# Editing a minibinder against an HD superfamily phosphohydrolase

## The starting design

The target was a metal-dependent HD superfamily phosphohydrolase from Aspidochirotida, possibly a single domain of it, and the binder was a 69-residue miniprotein. Every structure and binding effect described here was computed, and none was measured.

Target sequence: MTTVMMDICQRITSLLPGGNPDWMQQIENYYNESTRYYHTLDHVCCMFKQMDRVLDKLEDTEAVSWAIVFHDIIYDPEKSNNELKSAQLFQTFAVECLNHWSKDRVQKVVDWILATQSHTVPDEHCSDLLFFLDLDLQVLGWPEADYDMYSNQIRKEYSFVPEDVFNQKRPQVMIIT

Starting binder: MDEEAEEIIRLLEKYKNDPEKVMELFEQGMKIYRRDFEENGPVIPGSKRAKALREVIKKLNEIGFKPPV

This is the structural model for those sequences.
């Protein structure tokens, strides 16, 4: 696990133009927030591992990689705008670090991050969006022990909700936040 | 679309105003995919099984539920 976490930081750093240490530190700081149990760099790492199994099918692997890194970078279970704020932070990052990208390429990643709000696709979409959303949804189909760990981690992130309320309103709590 | 996913989606629409039943159907749907993983390995991104999962999640969102992933 520690080796895997060091590998993901190294992999993200290798994507950063000029090895921007300030942005790497910001990414780490967000994903290391003490309120996170599932939405950590381990989640990002798991998505990269599964992406590596389908690299030959991706059209824009760098765009998918940044969508993975940024899609949960802002995560507060008490808020309903996490995906919007994550996409806005990616836009700031793109202005500073991806100035050689076209506006359309940046907007594509913004739209993909926003799509994680509902995991739905527009009628017209590229295949990379489908792969990206599938990477984010994988946990729901994991074996029982791993799914139970995910469930417990989510429960901890929602610790501000009393147990009886959480059990009775889990679907509503999931949507509201 | 997968026949199992279609049945879960139909039941989610039928019981959309019953949060406890929606939660049961969500867990039932995910159990199908977890069982499949034990036999066939992980759901591959872009596969027919991954699409079926996306369609169940799409239905959940349409009726007001989003699992925190």
């Amino acid at each position: 696990m520690t080796t895997v976490m060091m590998d993901i930081c190294q992999r993200i750093t290798s994507l950063l133009p000029g090895g921007n240490p300030d942005w790497m530190q910001q990414i780490e700081n967000y994903y290391n927030e003490s309120t996170r149990y599932y939405h950590t760099l381990d989640h990002v790492c798991c998505m990269f591992k599964q992406m590596d199994r389908v690299l030959d099918k991706l059209e824009d692997t760098e765009a998918v990689s940044w969508a993975i890194v940024f899609h949960d970078i802002i995560y507060d279970p008490e808020k309903s705008n996490n995906e919007l704020k994550s996409a806005q932070l990616f836009q700031t990052f793109a202005v500073e670090c991806l100035n050689h990208w076209s506006k359309d390429r940046v907007q594509k990643v913004v739209d993909w991050i926003l799509a994680t709000q509902s995991h739905t696709v527009p009628d017209e979409h590229c295949s990379d969006l489908l792969f990206f959303l599938d990477l984010d949804l994988q946990v729901l189909g994991w074996p029982e022990a791993d799914y139970d760990m995910y469930s417990n981690q989510i429960r901890k992130e929602y610790s501000f909700v009393p147990e009886d309320v959480f059990n009775q309103k889990r679907p509503q709590v999931m949507i509201i936040t | 679309m997968d026949e199992e996913a279609e049945e879960i989606i139909r039941l989610l629409e039928k019981y959309k105003n019953d949060p406890e039943k929606v939660m049961e159907l969500f867990e039932q749907g995910m159990k199908i995919y977890r069982r499949d993983f034990e036999e066939n390995g992980p759901v591959i991104p872009g596969s027919k099984r991954a699409k079926a999962l996306r369609e169940v999640i799409k239905k959940l969102n349409e009726i007001g539920f989003k699992p925190p992933v």

The binder sat on the target through its second and third helices, the loop between them and its C-terminal tail. Helix 2 laid F26 and M30 against target L140, while helix 3 covered target L137 and formed a salt bridge from R54 to target D134. The connecting loop placed P45 on target V54 and L135, and the backbone of the tail hydrogen-bonded to target Y150 and H39.

A script chose the edits. Each mutant was built on and compared with the best design so far, called the reference.

## Mutant 1: P19->A and K58->R

With P19->A and K58->R in place, predicted binding stayed about level. P19, in helix 2, had only grazed target P171 and Q172, and alanine made no lasting contact. In helix 3, K58 had rested on target T120, whereas arginine kept the charge but merely brushed S118, H119 and T120. These contacts seemed peripheral, and neither edit was kept.

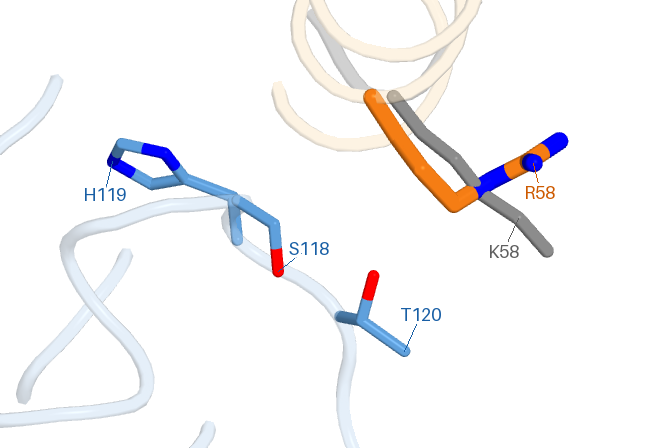
K58->R beside target S118, H119 and T120, with the old side chain gray, the new one orange and target residues blue. Each close-up shows one of several predicted models, with close polar atoms joined by dashes; the text goes by what most predictions agree on, which may be fewer bonds.

## Mutant 2: P45->F and A50->V

The mutant carrying P45->F and A50->V underperformed the reference in the predictions. In the loop, phenylalanine lay on target F131, abandoning proline's contacts with V54 and L135. In helix 3, valine had less contact with target D134 than alanine had, and binder G46 lost its backbone hydrogen bond to that aspartate. The added bulk may have unseated the loop. Both edits were dropped.

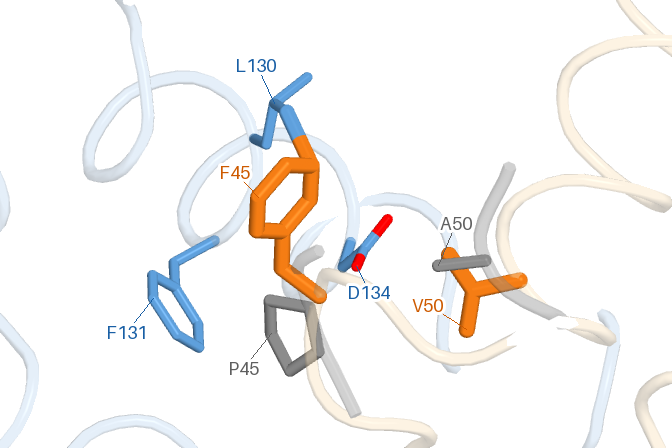
P45->F and A50->V near target L130, F131 and D134, with the old binder laid onto the new pose.

## Mutant 3: F26->G

One would expect the F26->G mutant to bind about as tightly as the reference. Glycine gave up the ring's contact with target L140, and in the tail P68 left target Y158 while V69 reached H119. Other binder residues also covered L140, which may have made the ring dispensable. F26 was nevertheless retained.

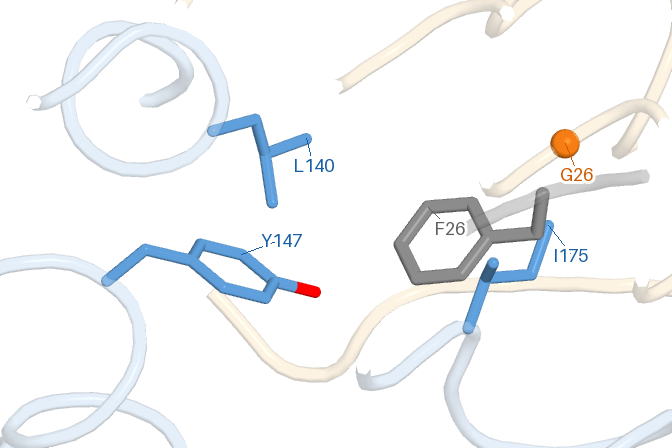
F26->G with target L140, Y147 and I175.

## Mutant 4: M30->Q and K31->R

When the binder took on M30->Q and K31->R, the predicted result was improved binding. Methionine had simply leaned on target L140. Glutamine, similar in length but tipped with an amide, hydrogen-bonded to the L140 backbone and lay against target Y147. Binder R34 and P42 also gained hydrogen bonds, to the target's W142 backbone and R53 respectively. Position 31 had no steady contact with either side chain, so Q30 was the likelier contributor, although it was not tested alone. This became the reference.

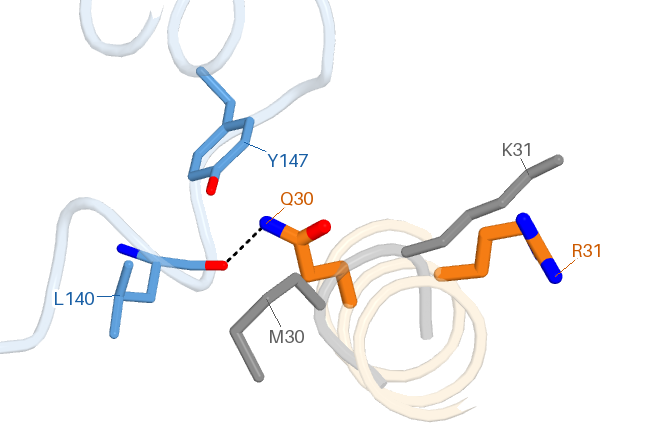
M30->Q and K31->R, shown with target L140 and Y147.

## Mutant 5: P68->I

P68->I brought a computed gain in binding. Isoleucine preserved the tail's backbone hydrogen bond to target Y150 and its contacts with I154 and Y158, and traded M174 for V173 and I175. It also formed a backbone-to-backbone hydrogen bond with target V173. Unlike proline, isoleucine has a backbone NH to donate, and its side chain plausibly fitted this hydrophobic patch well. The edit was carried forward.

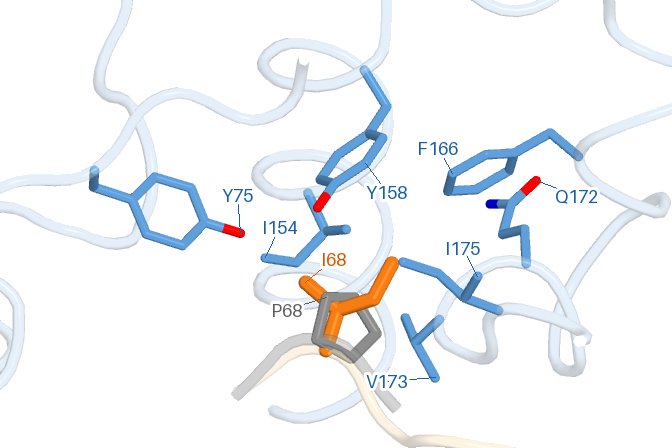
P68->I among target I154, Y158, V173 and I175.

## Mutant 6: R34->Y and I68->V

With R34->Y and I68->V in place, predicted binding fell. Tyrosine spread over target W142, P143, E144 and Y147 and removed a positive charge near target R170, but it forfeited arginine's hydrogen bond to the W142 backbone. Valine, one carbon smaller than isoleucine, touched target M174 but lost I175 and V173, including the backbone bond. Either loss could have mattered, and the reference stood.

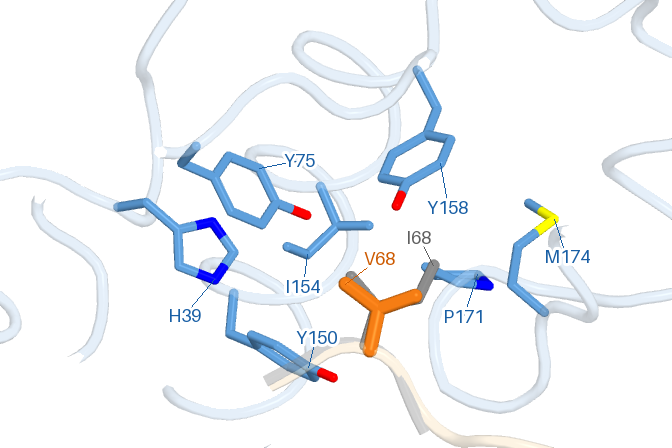
I68->V with target Y150, I154, Y158 and M174.

## Mutant 7: N61->Q and K66->F

The combination of N61->Q and K66->F was modelled as a weaker binder than the reference. In helix 3, glutamine kept the hydrogen bond to the backbone of target S118 but no longer nestled against that residue. In the tail, K66 had made a salt bridge with target E83 and hydrogen bonds to the Q117 and I175 backbones. Phenylalanine lost these and only skimmed Q172, V173 and M174, which seemed the more probable cost. Neither edit was kept.

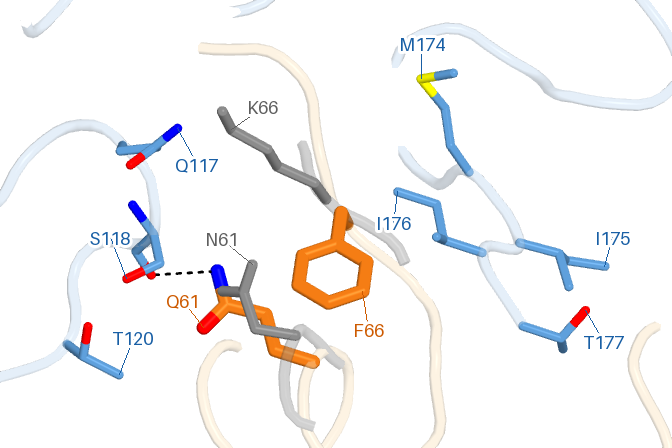
N61->Q and K66->F near target Q117, S118, M174 and I175.

## Mutant 8: V43->L and G46->N

One would expect the mutant with V43->L and G46->N to bind more tightly than the reference. V43 had hardly reached target Q50 and R53, whereas L43 hydrogen-bonded to R53 through its backbone. N46 preserved glycine's backbone bond to target D134 and added a side chain against L130 and F131, while binder P45 also reached F131. The loop appeared better seated, though the credit could not be divided. Both edits entered the reference.

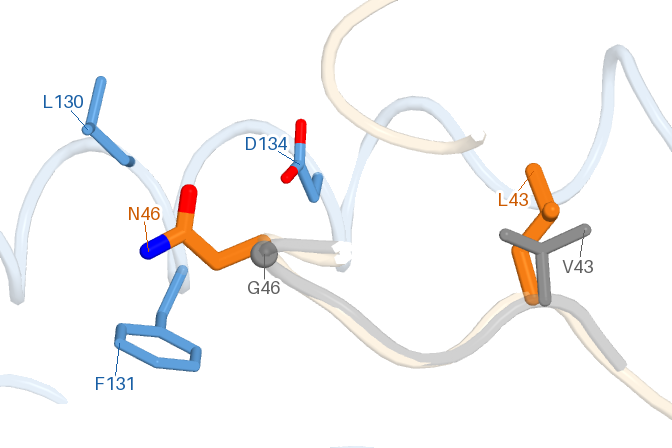
V43->L and G46->N, shown with target L130, F131 and D134.

## Mutant 9: L43->M

Taking on L43->M produced essentially no change in predicted binding. Methionine made the same backbone hydrogen bond to target R53, and a similarly sized hydrophobic side chain apparently left the loop undisturbed. Leucine stayed.

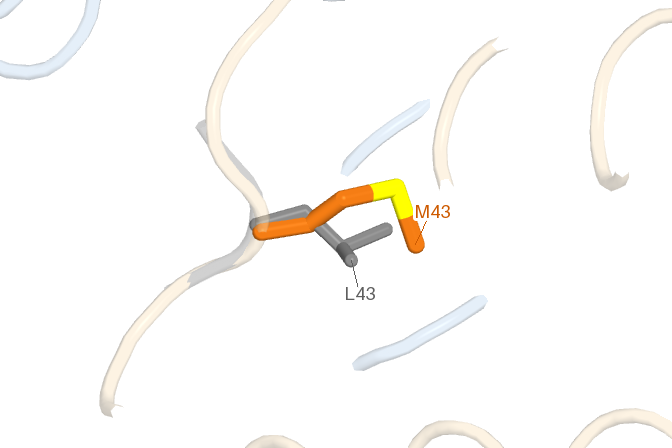
L43->M, with no target residue near enough to be drawn.

## Mutant 10: Q30->S

Q30->S brought a computed loss of binding. Serine lost the hydrogen bond to the backbone of target L140 and scarcely met L140 or Y147. Binder I57 and P67 also left L140, and a new salt bridge from R34 to target E144 did not compensate. This single edit suggested that position 30 needed reach as well as polarity, and Q30 was retained.

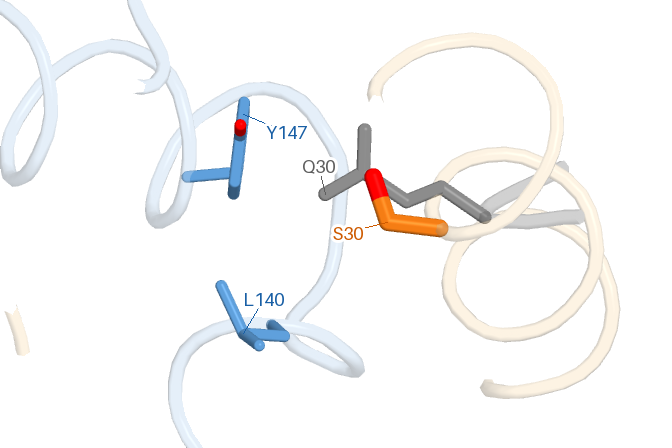
Q30->S facing target L140 and Y147.

## Mutant 11: F26->W and L43->Y

With F26->W and L43->Y in place, predicted binding fell sharply. Tryptophan still touched target L140 but lost M174, which F26 reached in this reference. Tyrosine gave up the backbone bond to target R53, instead hydrogen-bonding to the D134 backbone and lying against D134 and Q138. Binder Q30 and P42 lost their hydrogen bonds too, so the larger rings may have displaced their neighbours. Both edits were discarded.

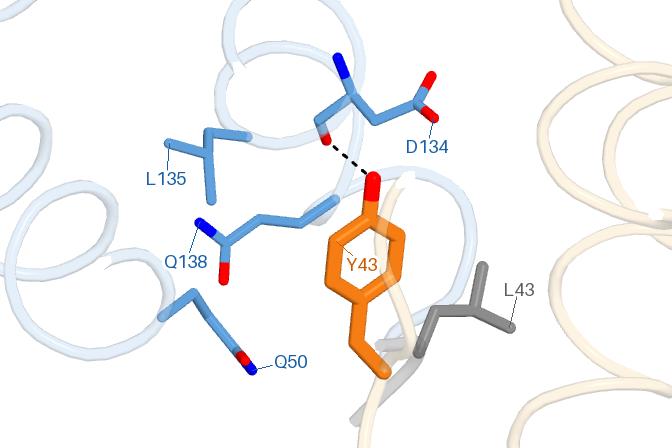
L43->Y with target Q50, D134, L135 and Q138.

## Mutant 12: F26->R and I68->T

The mutant carrying F26->R and I68->T fell far short of the reference in the predictions, and the binder shifted on the target. Arginine left target L140 to hydrogen-bond with the backbones of R170, P171, M174 and I175. Threonine kept hydrogen bonds to target Y150 and V173 but lost I154, M174 and I175. The new polar bonds probably could not repay the lost hydrophobic contact and the burial of a charge. The reference was unchanged.

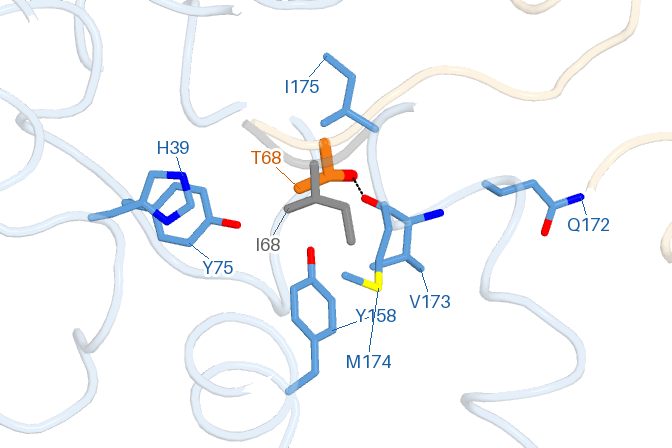
I68->T beside target Y158, V173, M174 and I175.

## Mutant 13: L53->I

One would expect the L53->I mutant to bind more weakly than the reference. Yet isoleucine sat more closely on target L137 and L140 than leucine had. Elsewhere, binder F26 lost target M174 and P67 lost L140. The contacts did not clearly explain the result, though a beta-branched residue may have fitted helix 3 less comfortably. L53 stayed.

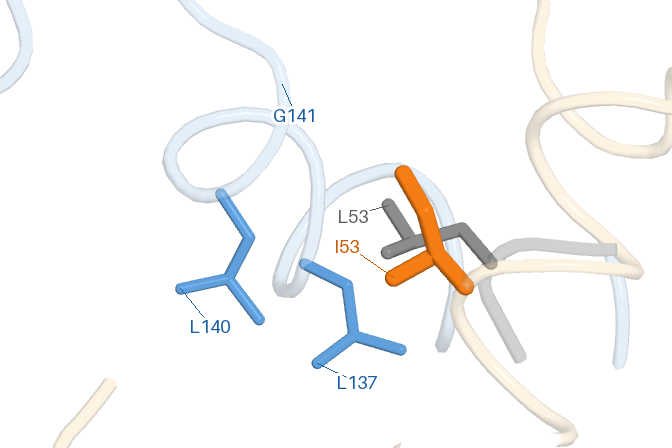
L53->I near target L137, L140 and G141.

## Mutant 14: P42->Y

When the binder took on P42->Y, the predicted result was stronger binding. Proline had touched target Q50 and made a backbone hydrogen bond to R53. Tyrosine replaced these with side-chain contact on R53, and aromatic rings often pair well with arginine. Neighbouring L43 gained a backbone bond to target Q50 and contact with Q138, so loop rearrangement may have contributed. This became the reference.

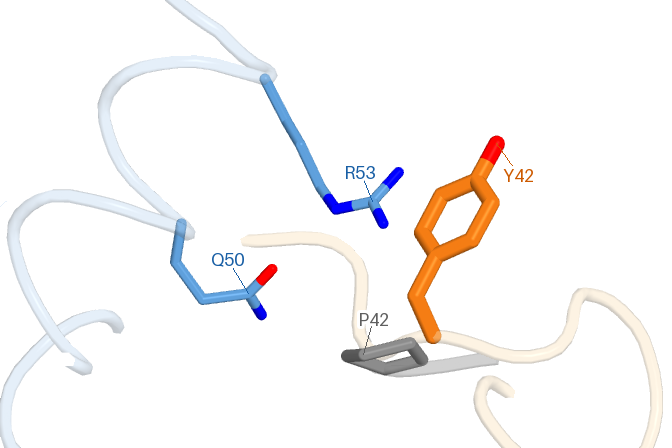
P42->Y with target Q50 and R53.

## Mutant 15: F37->L and V69->L

F37->L with V69->L made little difference to computed binding. In helix 2, leucine covered target P143 as phenylalanine had. At the C terminus, L69 kept the backbone bond to target H39 and contacts with H119, L137 and L140, losing V139. Both sites seemed to tolerate a hydrophobic exchange, but neither edit was adopted.

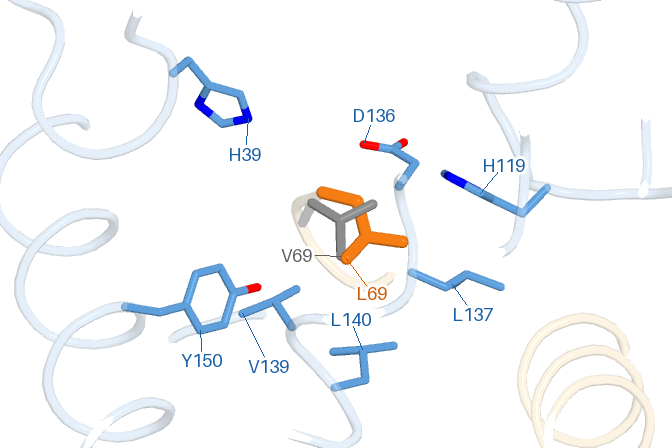
V69->L among target H39, H119, L137, V139 and L140.

## Mutant 16: R34->H and L43->T

With R34->H and L43->T in place, predicted binding dropped steeply. The shorter histidine hydrogen-bonded to the backbone of target G141 instead of W142. Threonine turned to target R53, hydrogen-bonding there and giving up Q50, Q138 and G141. Binder Y42 lost R53 and F37 lost P143. Threonine may have competed with Y42 for the arginine, though the two edits were not separated. Both were dropped.

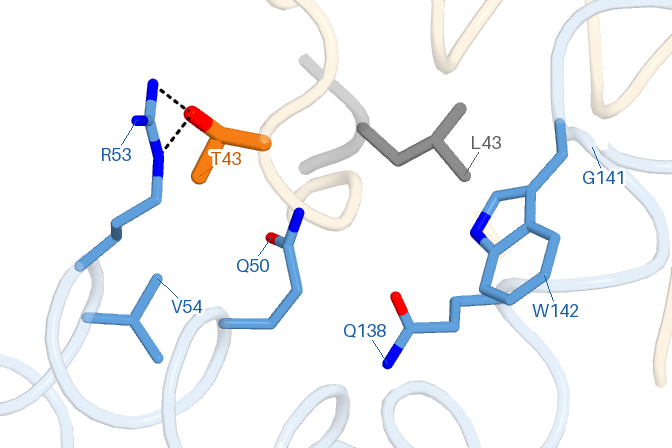
L43->T with target Q50, R53, Q138 and G141.

## The final design

The best design overall was mutant 14, which carried M30->Q, K31->R, P42->Y, V43->L, G46->N and P68->I. It was predicted to bind far better than the starting design, with a confidently modelled interface.

Final binder: MDEEAEEIIRLLEKYKNDPEKVMELFEQGQRIYRRDFEENGYLIPNSKRAKALREVIKKLNEIGFKPIV

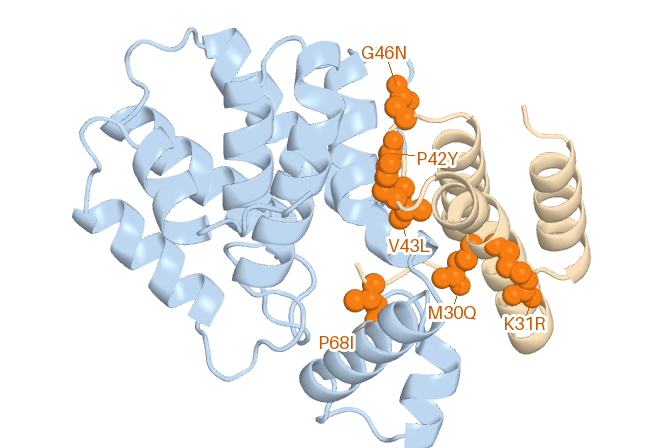
The final complex, with the target pale blue, the binder pale orange and the side chains that differ from the start as orange spheres.

## What this target wants from a binder

The predictions favored hydrophobic cover over target L137 and L140, supplied by binder L53, I57 and V69, with polar anchors around it. The best-supported anchor was glutamine at 30, long enough to reach the target's L140 backbone. Every reference also had R34 near target W142, R54 paired with D134 and K66 reaching Q117, although none of these was tested alone.

In the loop, the predictions favored tyrosine at 42 against target R53, leucine or methionine at 43, proline at 45 and asparagine at 46 beside target L130 and F131. In the tail, they favored isoleucine at 68 against target I154, Y158 and V173, with the binder's backbone bonded to Y150 and H39. Positions 19, 37, 58 and 69 tolerated the substitutions tried, and position 26 tolerated glycine.

The clearest things to avoid were serine at 30 and isoleucine at 53, each unfavorable by itself. The largest predicted losses came from paired edits involving tryptophan or arginine at 26, histidine at 34, tyrosine or threonine at 43, and threonine at 68, so individual blame remained uncertain. Throughout, extra contacts did not guarantee better predicted binding, particularly when neighbouring residues lost theirs.